# Side-chain recognition between a minibinder and AMP nucleosidase

The target was AMP nucleosidase from a Pseudonocardia species.

Target sequence: MHGNNARGTSASNEAISIVGTKTFEIVGSAVHDNGEEGIDAKYEAADGLIHDNQVWGNRGPNIYLDSATNLTVTHNQVWGATEASKSGIGLAVEDYSTTRRLSGITVSDNVVRDNVGAGIDFWVESSGQLSDVTITGNKLGGNKRGAITYNTDSLSAITVRANTFGDGNTPPAAHPGVTLLGNVTGVIPQVTTALLGSGTSSGPGTSSGPGSRPGSSAEDQ

Starting binder, the initial reference: MAKIVIDIDEATDITVIVRQTEDGDKLIIKVTDIKNDDPDDVQVPTIIVPADQKVTLEVRERD

Predicted structure:
């Protein structure tokens, strides 16, 4: 057990650790400026969904998956981890875990940028296996140690596909356990502390009429 | 042992509710900053687990 909120600030910067919990969802969080990780899922946590969060300015990793299985990390904005040896998103096996295995992971449709270390990093402390990981549809840029980095050779069935790289970041190096497919160079979005959903309904008012006859379709339910 | 750890300060309010859904009952943990008066900051950090999962909620306050 350790505290992730070294600054003790009050607003929306609470650190969250999921330890060994099966079946979980973390949504709508603004996790920032912590002295270690922002959001952890570790030590046999499983069947989880981490989505639509803003995670930034933590020492790092901003999001850390350690010895966990069947997790999806999607539609997050992850930026500005402050420690060069850490990452925006860390995929790891630490020696403390009982399984020594990270598997069944999807990292999709995130914006991962401007971390002082890597964007997404694979790491094994001493021994373990990282397998069955799909990194897809992400937008990665400005990460100082590279967009996607491998700090282990224990990789198999890793797929890095259809990601956009920019702002000095490129696809990762070749590795026998990693398939690179359909990655492109492009514009990496800016990140913001505003709610992720605030721009998705960008249309002007759709209820401009007097509205004399409300709809009765099942859609209203 | 399954647990959820949340680091908080004295301005944090934690609401825990059980909600019936199509996928079974869910335990919903909402983390609210009671000092937040910014009308544009409407995010409510939320952690959702099945209500029948034995999980320890550990809440740690900075000393």
């Amino acid at each position: 057990m350790h505290g992730n909120n070294a600054r003790g600030t009050s607003a929306s910067n609470e650190a969250i650790s999921i330890v060994g919990t099966k079946t979980f969802e973390i949504v709508g969080s603004a996790v920032h400026d912590n002295g270690e990780e922002g959001i952890d899922a570790k030590y046999e946590a499983a069947d989880g969904l981490i989505h639509d969060n803003q995670v930034w300015g933590n020492r790092g990793p901003n999001i850390y998956l350690d010895s966990a299985t069947n997790l999806t990390v999607t539609h997050n904005q992850v930026w500005g981890a402050t420690e060069a040896s850490k990452s925006g998103i860390g995929l790891a096996v630490e020696d403390y875990s009982t399984t020594r295995r990270l598997s069944g992971i999807t990292v999709s449709d995130n914006v991962v940028r401007d971390n002082v270390g890597a964007g997404i990093d694979f790491w094994v402390e001493s021994s373990g296996q990282l397998s069955d990981v799909t990194i897809t549809g992400n937008k990665l840029g400005g990460n100082k140690r590279g967009a996607i980095t491998y700090n282990t050779d224990s990789l198999s069935a890793i797929t890095v596909r259809a990601n956009t790289f920019g702002d000095g970041n490129t696809p990762p190096a070749a590795h026998p356990g990693v398939t690179l497919l359909g990655n492109v160079t492009g514009v990496i979005p800016q990140v913001t502390t505003a709610l992720l959903g605030s721009g998705t309904s960008s249309g002007p008012g759709t209820s401009s009429g007097p509205g004399s006859r409300p709809g009765s379709s099942a859609e209203d339910q | 042992m399954a647990k959820i750890v949340i680091d908080i300060d004295e301005a944090t309010d934690i609401t825990v509710i059980v909600r019936q859904t199509e996928d079974g009952d869910k335990l919903i943990i909402k983390v609210t900053d009671i000092k937040n008066d910014d009308p544009d900051d409407v995010q409510v950090p939320t952690i959702i687990v099945p209500a029948d999962q034995k999980v320890t909620l550990e809440v740690r306050e900075r000393d």

All structures and effects on binding were computed rather than measured, and may be mistaken.

## Trial 1: p.Ala11Gly + p.Val42Met + p.Ile47Phe

In the binder's fourth strand, Ile47 rested against target Ile16 and Val42 grazed target Leu195; Ala11, in the second, had no lasting partner. Predicted affinity fell, and the variant could not be placed reliably on the target. A rigid phenyl ring may have fitted poorly where a branched side chain had sat, or glycine may have loosened its strand.

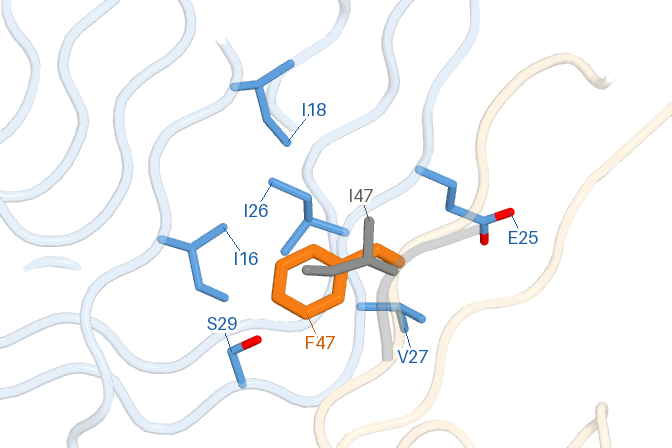
Binder p.Ile47Phe overlaid on the reference pose, with the old side chain gray, the new one orange and target residues, including Ile16, Ile18 and Ile26, blue. In every panel, a dashed line is a polar contact in that particular model; the discussion ignores those that don't recur across predictions.

## Trial 2: p.Asp9Gly + p.Ile14Lys + p.Pro45Tyr

Binder Pro45, in the fourth strand, lay against target Ser29. The binder's loop residue Asp9 brushed target Gly8 and Thr9, while Ile14, in its second strand, made no steady contact. The variant came out behind in the prediction. No dependable pose emerged to show which mutation was responsible, though charge at position 14 could have disturbed the binder's own fold.

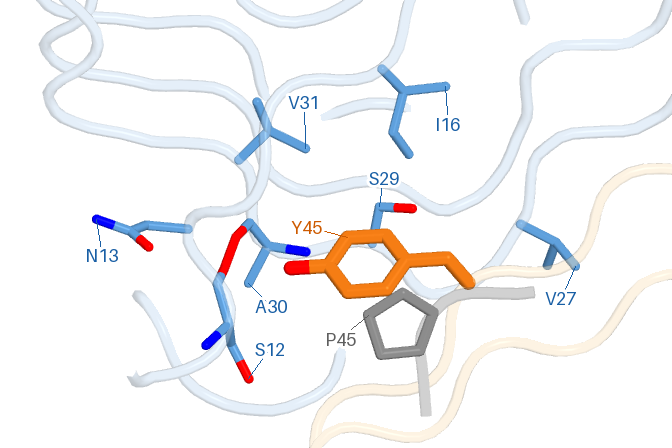
Binder p.Pro45Tyr overlaid on the reference pose, near target Ile16, Ser29 and Val31.

## Trial 3: p.Asp9Asn + p.Ile48Arg + p.Gln53Tyr

Binder Ile48 lay against target Glu25, their backbones hydrogen-bonded. In the binder's loops, Gln53 bonded to the backbone of target Lys22 and Thr23, and Asp9 skimmed target Gly8 and Thr9. This combination was predicted to bind more weakly. Its placement was uncertain, so the salt bridge that arginine might offer target Glu25 found no support.

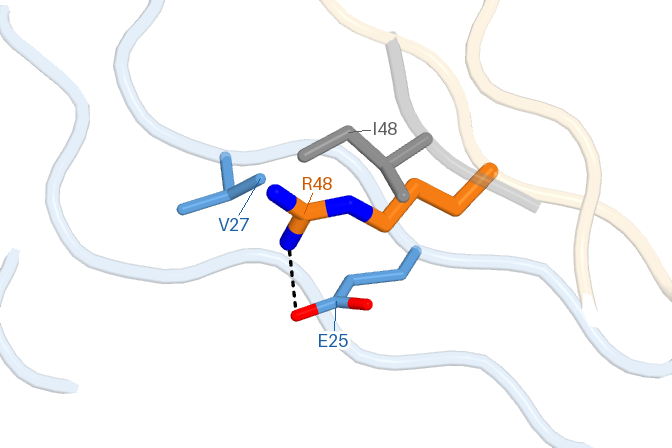
Binder p.Ile48Arg with target Glu25 and Val27.

## Trial 4: p.Ala2Gly + p.Ile48Asp

Near the binder's amino terminus, Ala2 touched target Thr21, while binder Ile48 paired with target Glu25. The mutations were expected to hurt, and no clear binding mode was found. Aspartate could have repelled the glutamate, but since the arginine variant also lost ground, removal of a strand-favoring isoleucine seemed the broader explanation.

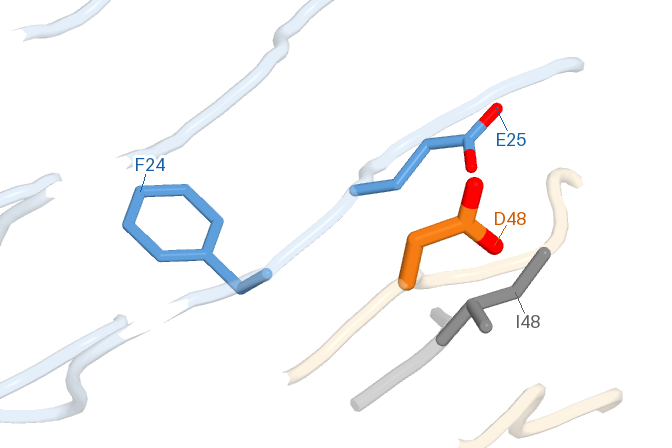
Binder p.Ile48Asp superimposed on the reference pose beside target Phe24 and Glu25.

## Trial 5: p.Ala2Val + p.Ile4Pro + p.Ile47Thr

Binder Ala2, Ile4 and Ile47 met target Thr21, Ile18 and Ile16, respectively. Replacing them was predicted to be damaging, and left the complex poorly defined. Proline, which lacks an amide hydrogen, probably disrupted the binder's first strand, while threonine offered less nonpolar surface to a hydrophobic neighbor.

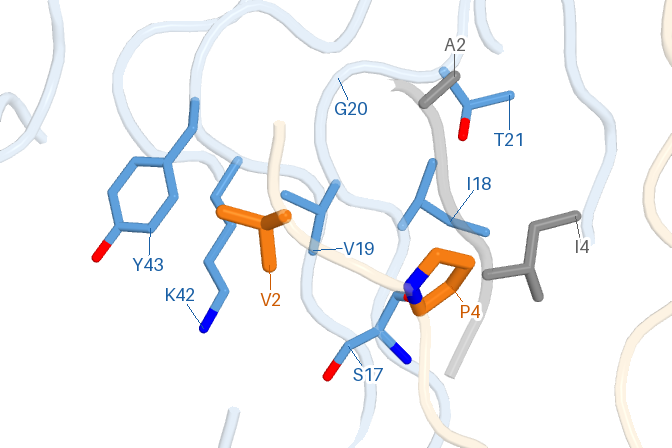
Binder p.Ile4Pro + p.Ala2Val overlaid on the reference pose, with target Ile18, Val19 and Thr21.

## Trial 6: p.Asp7Glu + p.Pro50Leu

In the binder's first strand, Asp7 shared a backbone hydrogen bond with target Ala15; in the fourth, Pro50 leaned on target Thr23. The prediction put the variant behind the reference. Without a trustworthy pose the cause stayed open: the longer acid or the loss of proline's rigidity could each have mattered.

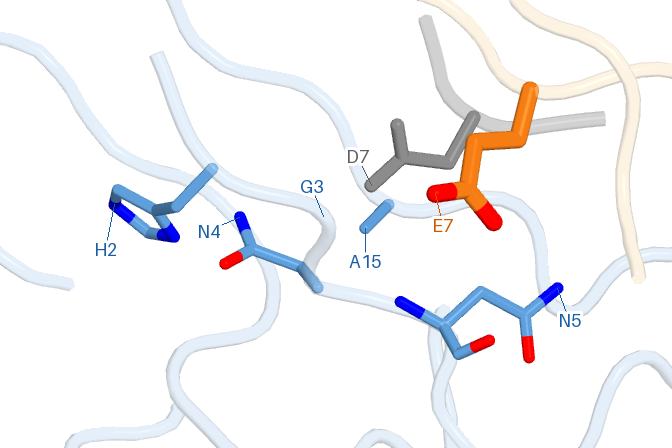
Binder p.Asp7Glu laid onto the reference pose, near target Asn4, Asn5 and Ala15.

## Trial 7: p.Ile4Met + p.Gln53Phe + p.Glu58Leu

Binder Ile4 contacted target Ile18, and Gln53 bonded to the backbone of target Lys22 and Thr23. Glu58, in the binder's fifth strand, had no regular partner. Predicted affinity dropped, and the binding geometry was unresolved. Phenylalanine could not reproduce glutamine's side-chain hydrogen bonds, one plausible cost alongside methionine's greater flexibility.

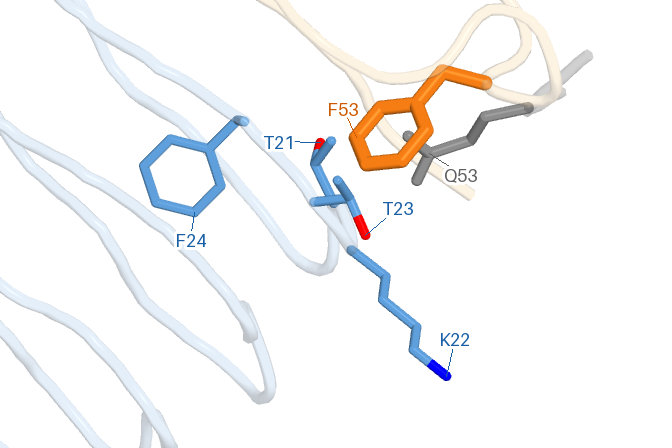
Binder p.Gln53Phe overlaid on the reference pose beside target Lys22, Thr23 and Phe24.

## Trial 8: p.Ile4Thr + p.Ile47Gly + p.Ile48Val

These binder isoleucines lay against target Ile18, Ile16 and Glu25, respectively. The variant was predicted to bind far more weakly and had no convincing pose. Every mutation removed nonpolar surface, and glycine also favors strands poorly, so the large loss probably reflected weakened packing along both contacting strands at once.

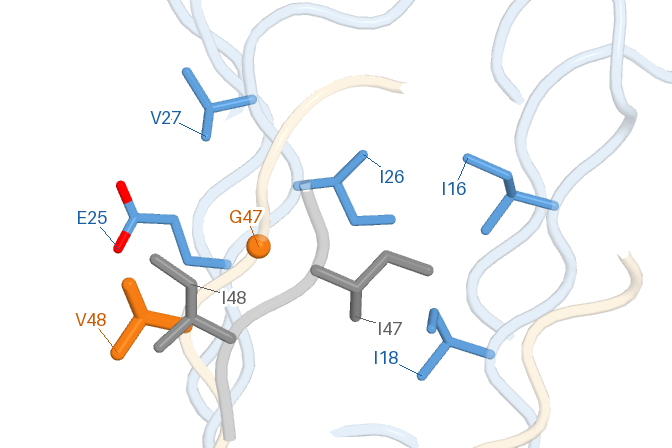
Binder p.Ile48Val + p.Ile47Gly superimposed on the reference pose, with target Ile16, Ile18 and Glu25.

## Trial 9: p.Ile4Met + p.Gln43Asn + p.Lys54Pro

Binder Gln43, in the fourth strand, touched target Gly28 and Leu195, and Ile4 met target Ile18. The binder's loop residue Lys54 made no persistent contact. The set was expected to hurt binding. No reliable contacts were available to explain this, although methionine at position 4, shared with trial 7, was again a suspect.

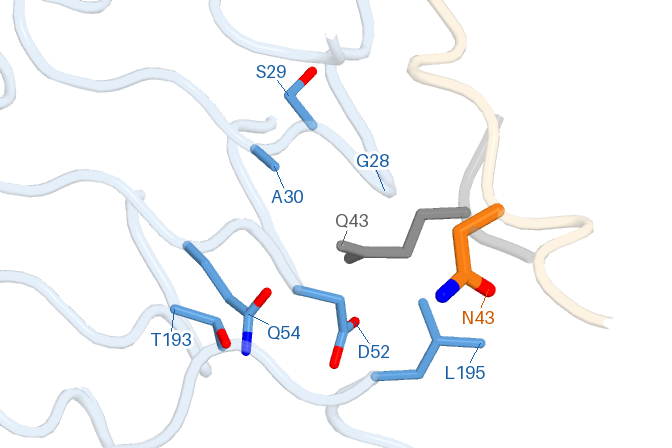
Binder p.Gln43Asn laid onto the reference pose, near target Gly28, Ser29 and Leu195.

## Trial 10: p.Pro45Tyr + p.Lys54Leu

Binder Pro45 sat against target Ser29, whereas Lys54 had no steady partner. Predicted affinity rose sharply, and the variant became the reference, carrying both mutations forward.

Tyr45 nestled against target Ala15, Ile16 and Val31, while Leu54 remained unengaged. The binder shifted: its Lys35 gained a hydrogen bond to the backbone of target His32, its Asp7 moved its packing from target Ala15 to Glu14, and its Thr12 and Val31 released that glutamate.

Tyrosine was the likelier contributor, covering a nonpolar patch and restoring a backbone amide hydrogen useful for strand pairing. It had also appeared in trial 2, where the accompanying mutations may have masked its benefit, but a contribution from Leu54 could not be excluded.

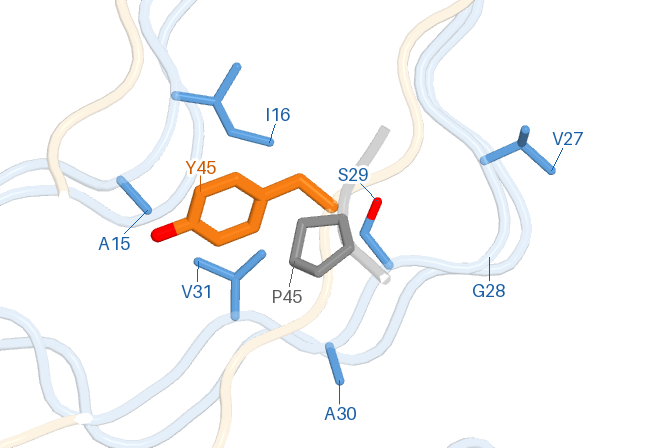
Binder p.Pro45Tyr with target Ala15, Ile16, Ser29 and Val31.

## Trial 11: p.Gln43Tyr + p.Val44Thr + p.Arg62Asn

In the new reference, binder Gln43 hydrogen-bonded to the backbone of target His32 and, like binder Arg62, to target Asn34. Binder Val44 paired with target Ala30 and touched target Leu196. The variant came out behind in the prediction.

Tyr43 only grazed target Ala30, Val31 and His32, and Asn62 made glancing contacts elsewhere. Thr44 kept the backbone pairing but left target Leu196. The lost hydrogen bonds offered the simplest explanation.

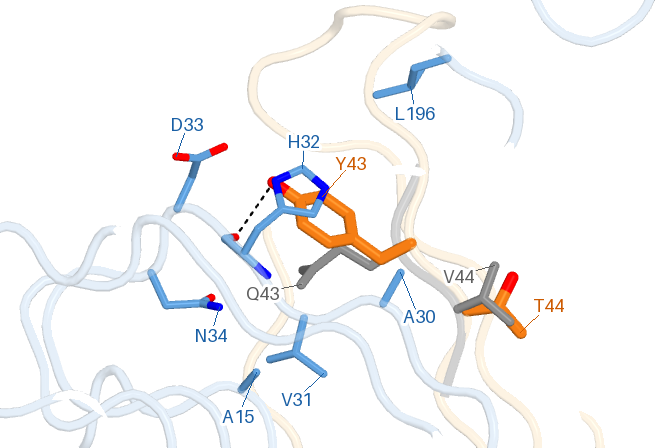
Binder p.Gln43Tyr + p.Val44Thr with target Ala30, His32, Asn34 and Leu196.

## Trial 12: p.Val5Ile + p.Ile48Glu

Binder Val5 and Ile48 lay against target Ser17 and Glu25, respectively, each held by backbone hydrogen bonding. Predicted affinity fell steeply, with no credible arrangement of the complex. Losing Ile48 may again have weakened the strand, perhaps compounded by repulsion between glutamates, though the extra bulk at position 5 was not tested separately.

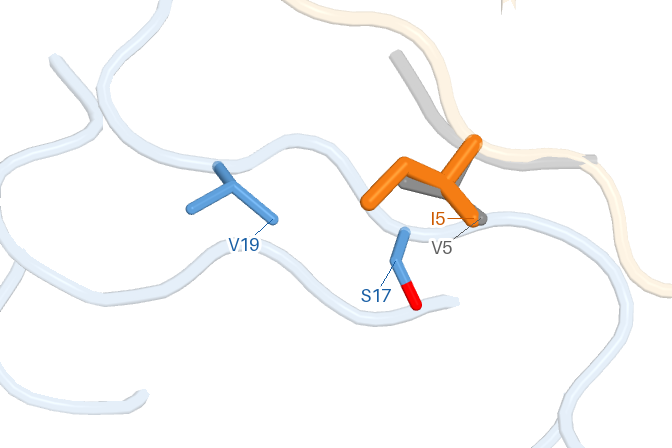
Binder p.Val5Ile overlaid on the reference pose beside target Ser17 and Val19.

## Trial 13: p.Ile4Leu + p.Tyr45Asp

Binder Ile4 met target Ile18, and Tyr45 covered target Ala15, Ile16 and Val31. The pair was predicted to be highly damaging.

Leu4 merely brushed the target. Asp45 touched target Ile16 and Ser29 and bonded to the backbone of target Ala30, but sat close to the negative charge of target Glu14. The pose moved, and binder Lys35 and Arg62 lost their hydrogen bonds. Repulsion and poorer hydrophobic packing probably acted together.

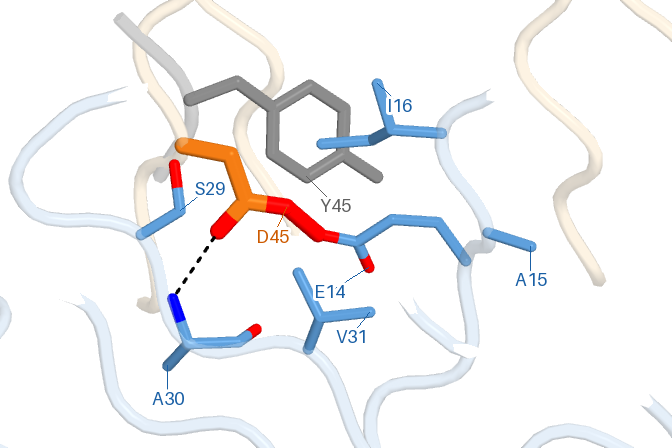
Binder p.Tyr45Asp with target Glu14, Ile16, Ser29 and Ala30.

## Trial 14: p.Gln20Arg + p.Gln43Arg + p.Val44Asp

Binder Gln43 bonded to target His32 and Asn34, while Val44 paired with target Ala30 and touched target Leu196. Gln20, in the binder's second strand, had no stable contact. The variant was predicted to bind more tightly and became the reference with all three mutations.

Arg43 lay along target His32 and hydrogen-bonded to the backbone of both His32 and Asp33. Asp44 retained the pairing without touching target Leu196, Arg20 stayed unengaged, and binder Lys35 lost its bond to target His32. Arginine's long reach and multiple donors plausibly suited this target loop, although no mutation was isolated.

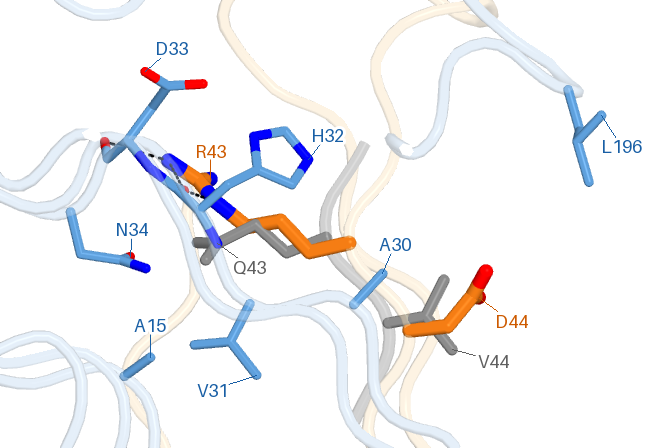
Binder p.Gln43Arg + p.Val44Asp with target Ala30, His32, Asp33 and Leu196.

## Trial 15: p.Asp7Glu + p.Lys35Ser + p.Tyr45Phe

Binder Asp7 paired with target Ala15 beside Glu14, the binder's loop residue Lys35 rested on target Asp33, and Tyr45 covered its nonpolar patch. The variant finished far behind in the prediction.

Although the pose shifted, Phe45 kept tyrosine's packing partners and Glu7 kept the backbone bond. Glu7 left target Glu14, and Ser35 lost contact altogether. Removing a positive charge near target Asp33, or the tyrosine hydroxyl, may have mattered, but the contacts did not explain so large a loss.

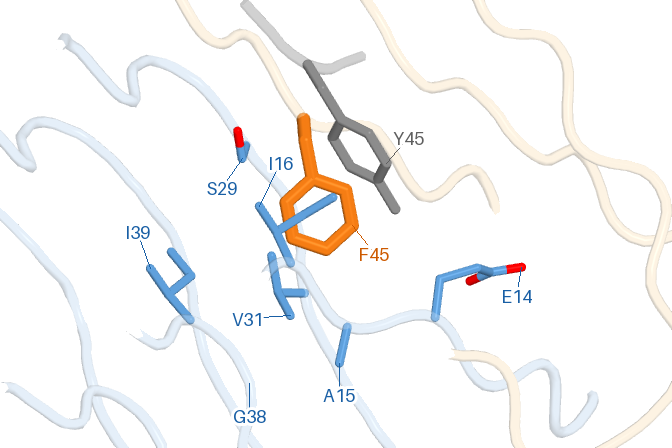
Binder p.Tyr45Phe with target Ala15, Ile16 and Val31.

## Trial 16: p.Tyr45Glu + p.Ile47Leu + p.Asp63Asn

Binder Tyr45 contacted target Ala15, Ile16 and Val31, and Ile47 now met target Ile16 and Ile26. The binder's terminal Asp63 had no lasting partner. Much weaker binding was predicted, without a well-defined pose. As in trial 13, an acid probably suited the nonpolar patch poorly, and leucine's different branching may have added to the cost.

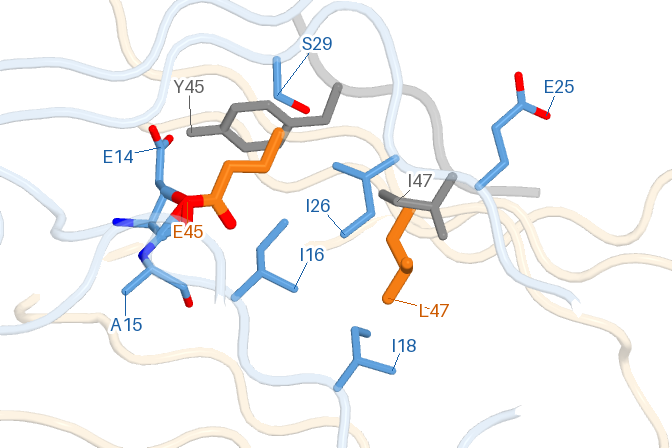
Binder p.Tyr45Glu + p.Ile47Leu with target Glu14, Ile16 and Ile26.

## Trial 17: p.Met1His + p.Ile47Glu + p.Val49Ile

Binder Ile47 lay against target Ile16 and Ile26, Val49 rested on target Phe24, and Met1 skimmed target Val19. The mutations were expected to hurt greatly, and the binder could not be positioned with confidence. Placing a carboxylate among isoleucines was the most plausible cause, since burying a charge without a partner is costly.

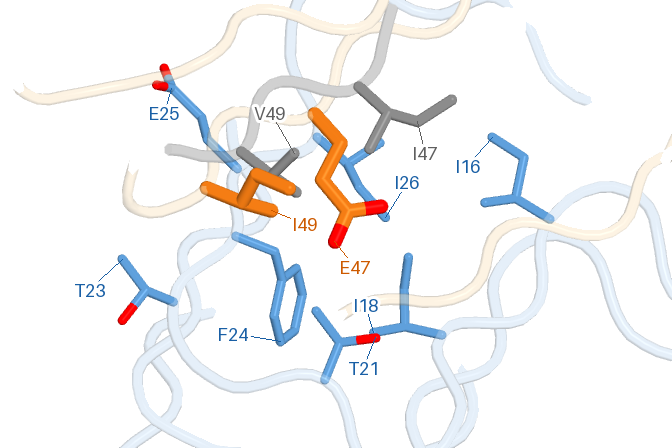
Binder p.Ile47Glu + p.Val49Ile overlaid on the reference pose, with target Ile16, Phe24 and Ile26.

## Trial 18: p.Lys3Pro + p.Pro50Ala

In the binder's first strand, Lys3 made backbone hydrogen bonds with target Val19 and Thr21; binder Pro50 leaned on target Thr23. Predicted affinity fell substantially.

Pro3 kept the same partners in the model, but Ala50 scarcely reached target Thr23, and binder Lys35 left target Asp33. These modest changes explained the result only partly. Proline can accept but not donate backbone hydrogen bonds, and may have strained the first strand.

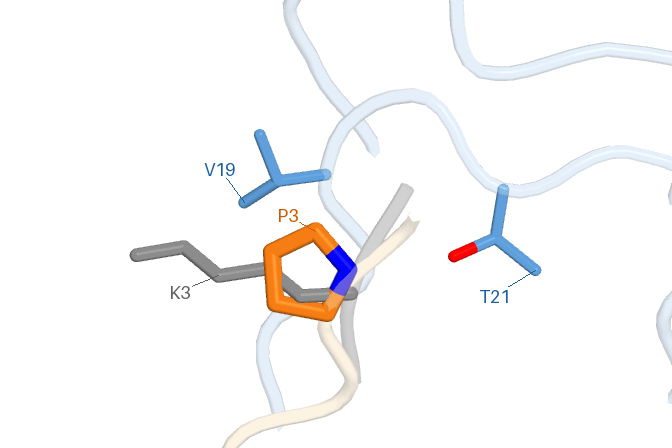
Binder p.Lys3Pro with target Val19 and Thr21.

## The resulting design and the target's preferences

The best design in the prediction came from trial 14 and carried p.Gln20Arg + p.Gln43Arg + p.Val44Asp + p.Pro45Tyr + p.Lys54Leu. It was predicted to bind far more tightly than the starting binder, with a confidently modelled interface.

Final sequence: MAKIVIDIDEATDITVIVRRTEDGDKLIIKVTDIKNDDPDDVRDYTIIVPADQLVTLEVRERD

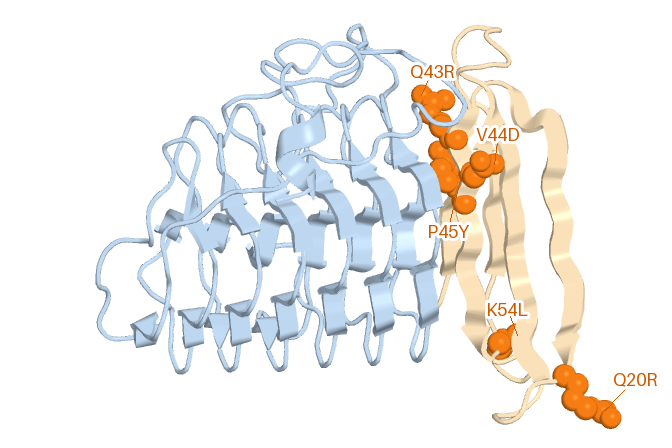
The whole final complex, with the target pale blue, the binder pale orange and side chains that differ from the start as orange spheres.

The predictions favored a binder that paired backbones along two stretches of the target: binder positions 3, 5 and 7 with target Val19, Ser17 and Ala15, and positions 44, 46 and 48 with target Ala30, Val27 and Glu25. The binder's intervening side chains supplied hydrophobic packing, with Ile4 on target Ile18, Tyr45 on target Ala15, Ile16 and Val31, Ile47 on target Ile16 and Ile26, and Val49 on target Phe24. Around target His32 to Asn34, the preferred design presented long, basic side chains at positions 35, 43 and 62. Position 44 accepted aspartate with its backbone bond intact.

The predictions disfavored acids at binder positions 45, 47 and 48, proline in the first strand and, in the starting pose, aromatic residues at position 53. Every variant that replaced binder Ile4, Asp7, Ile47, Ile48 or Pro50 fell behind, even with a chemically similar residue. Because mutations always came in groups, these preferences were better supported as a pattern than at any single position.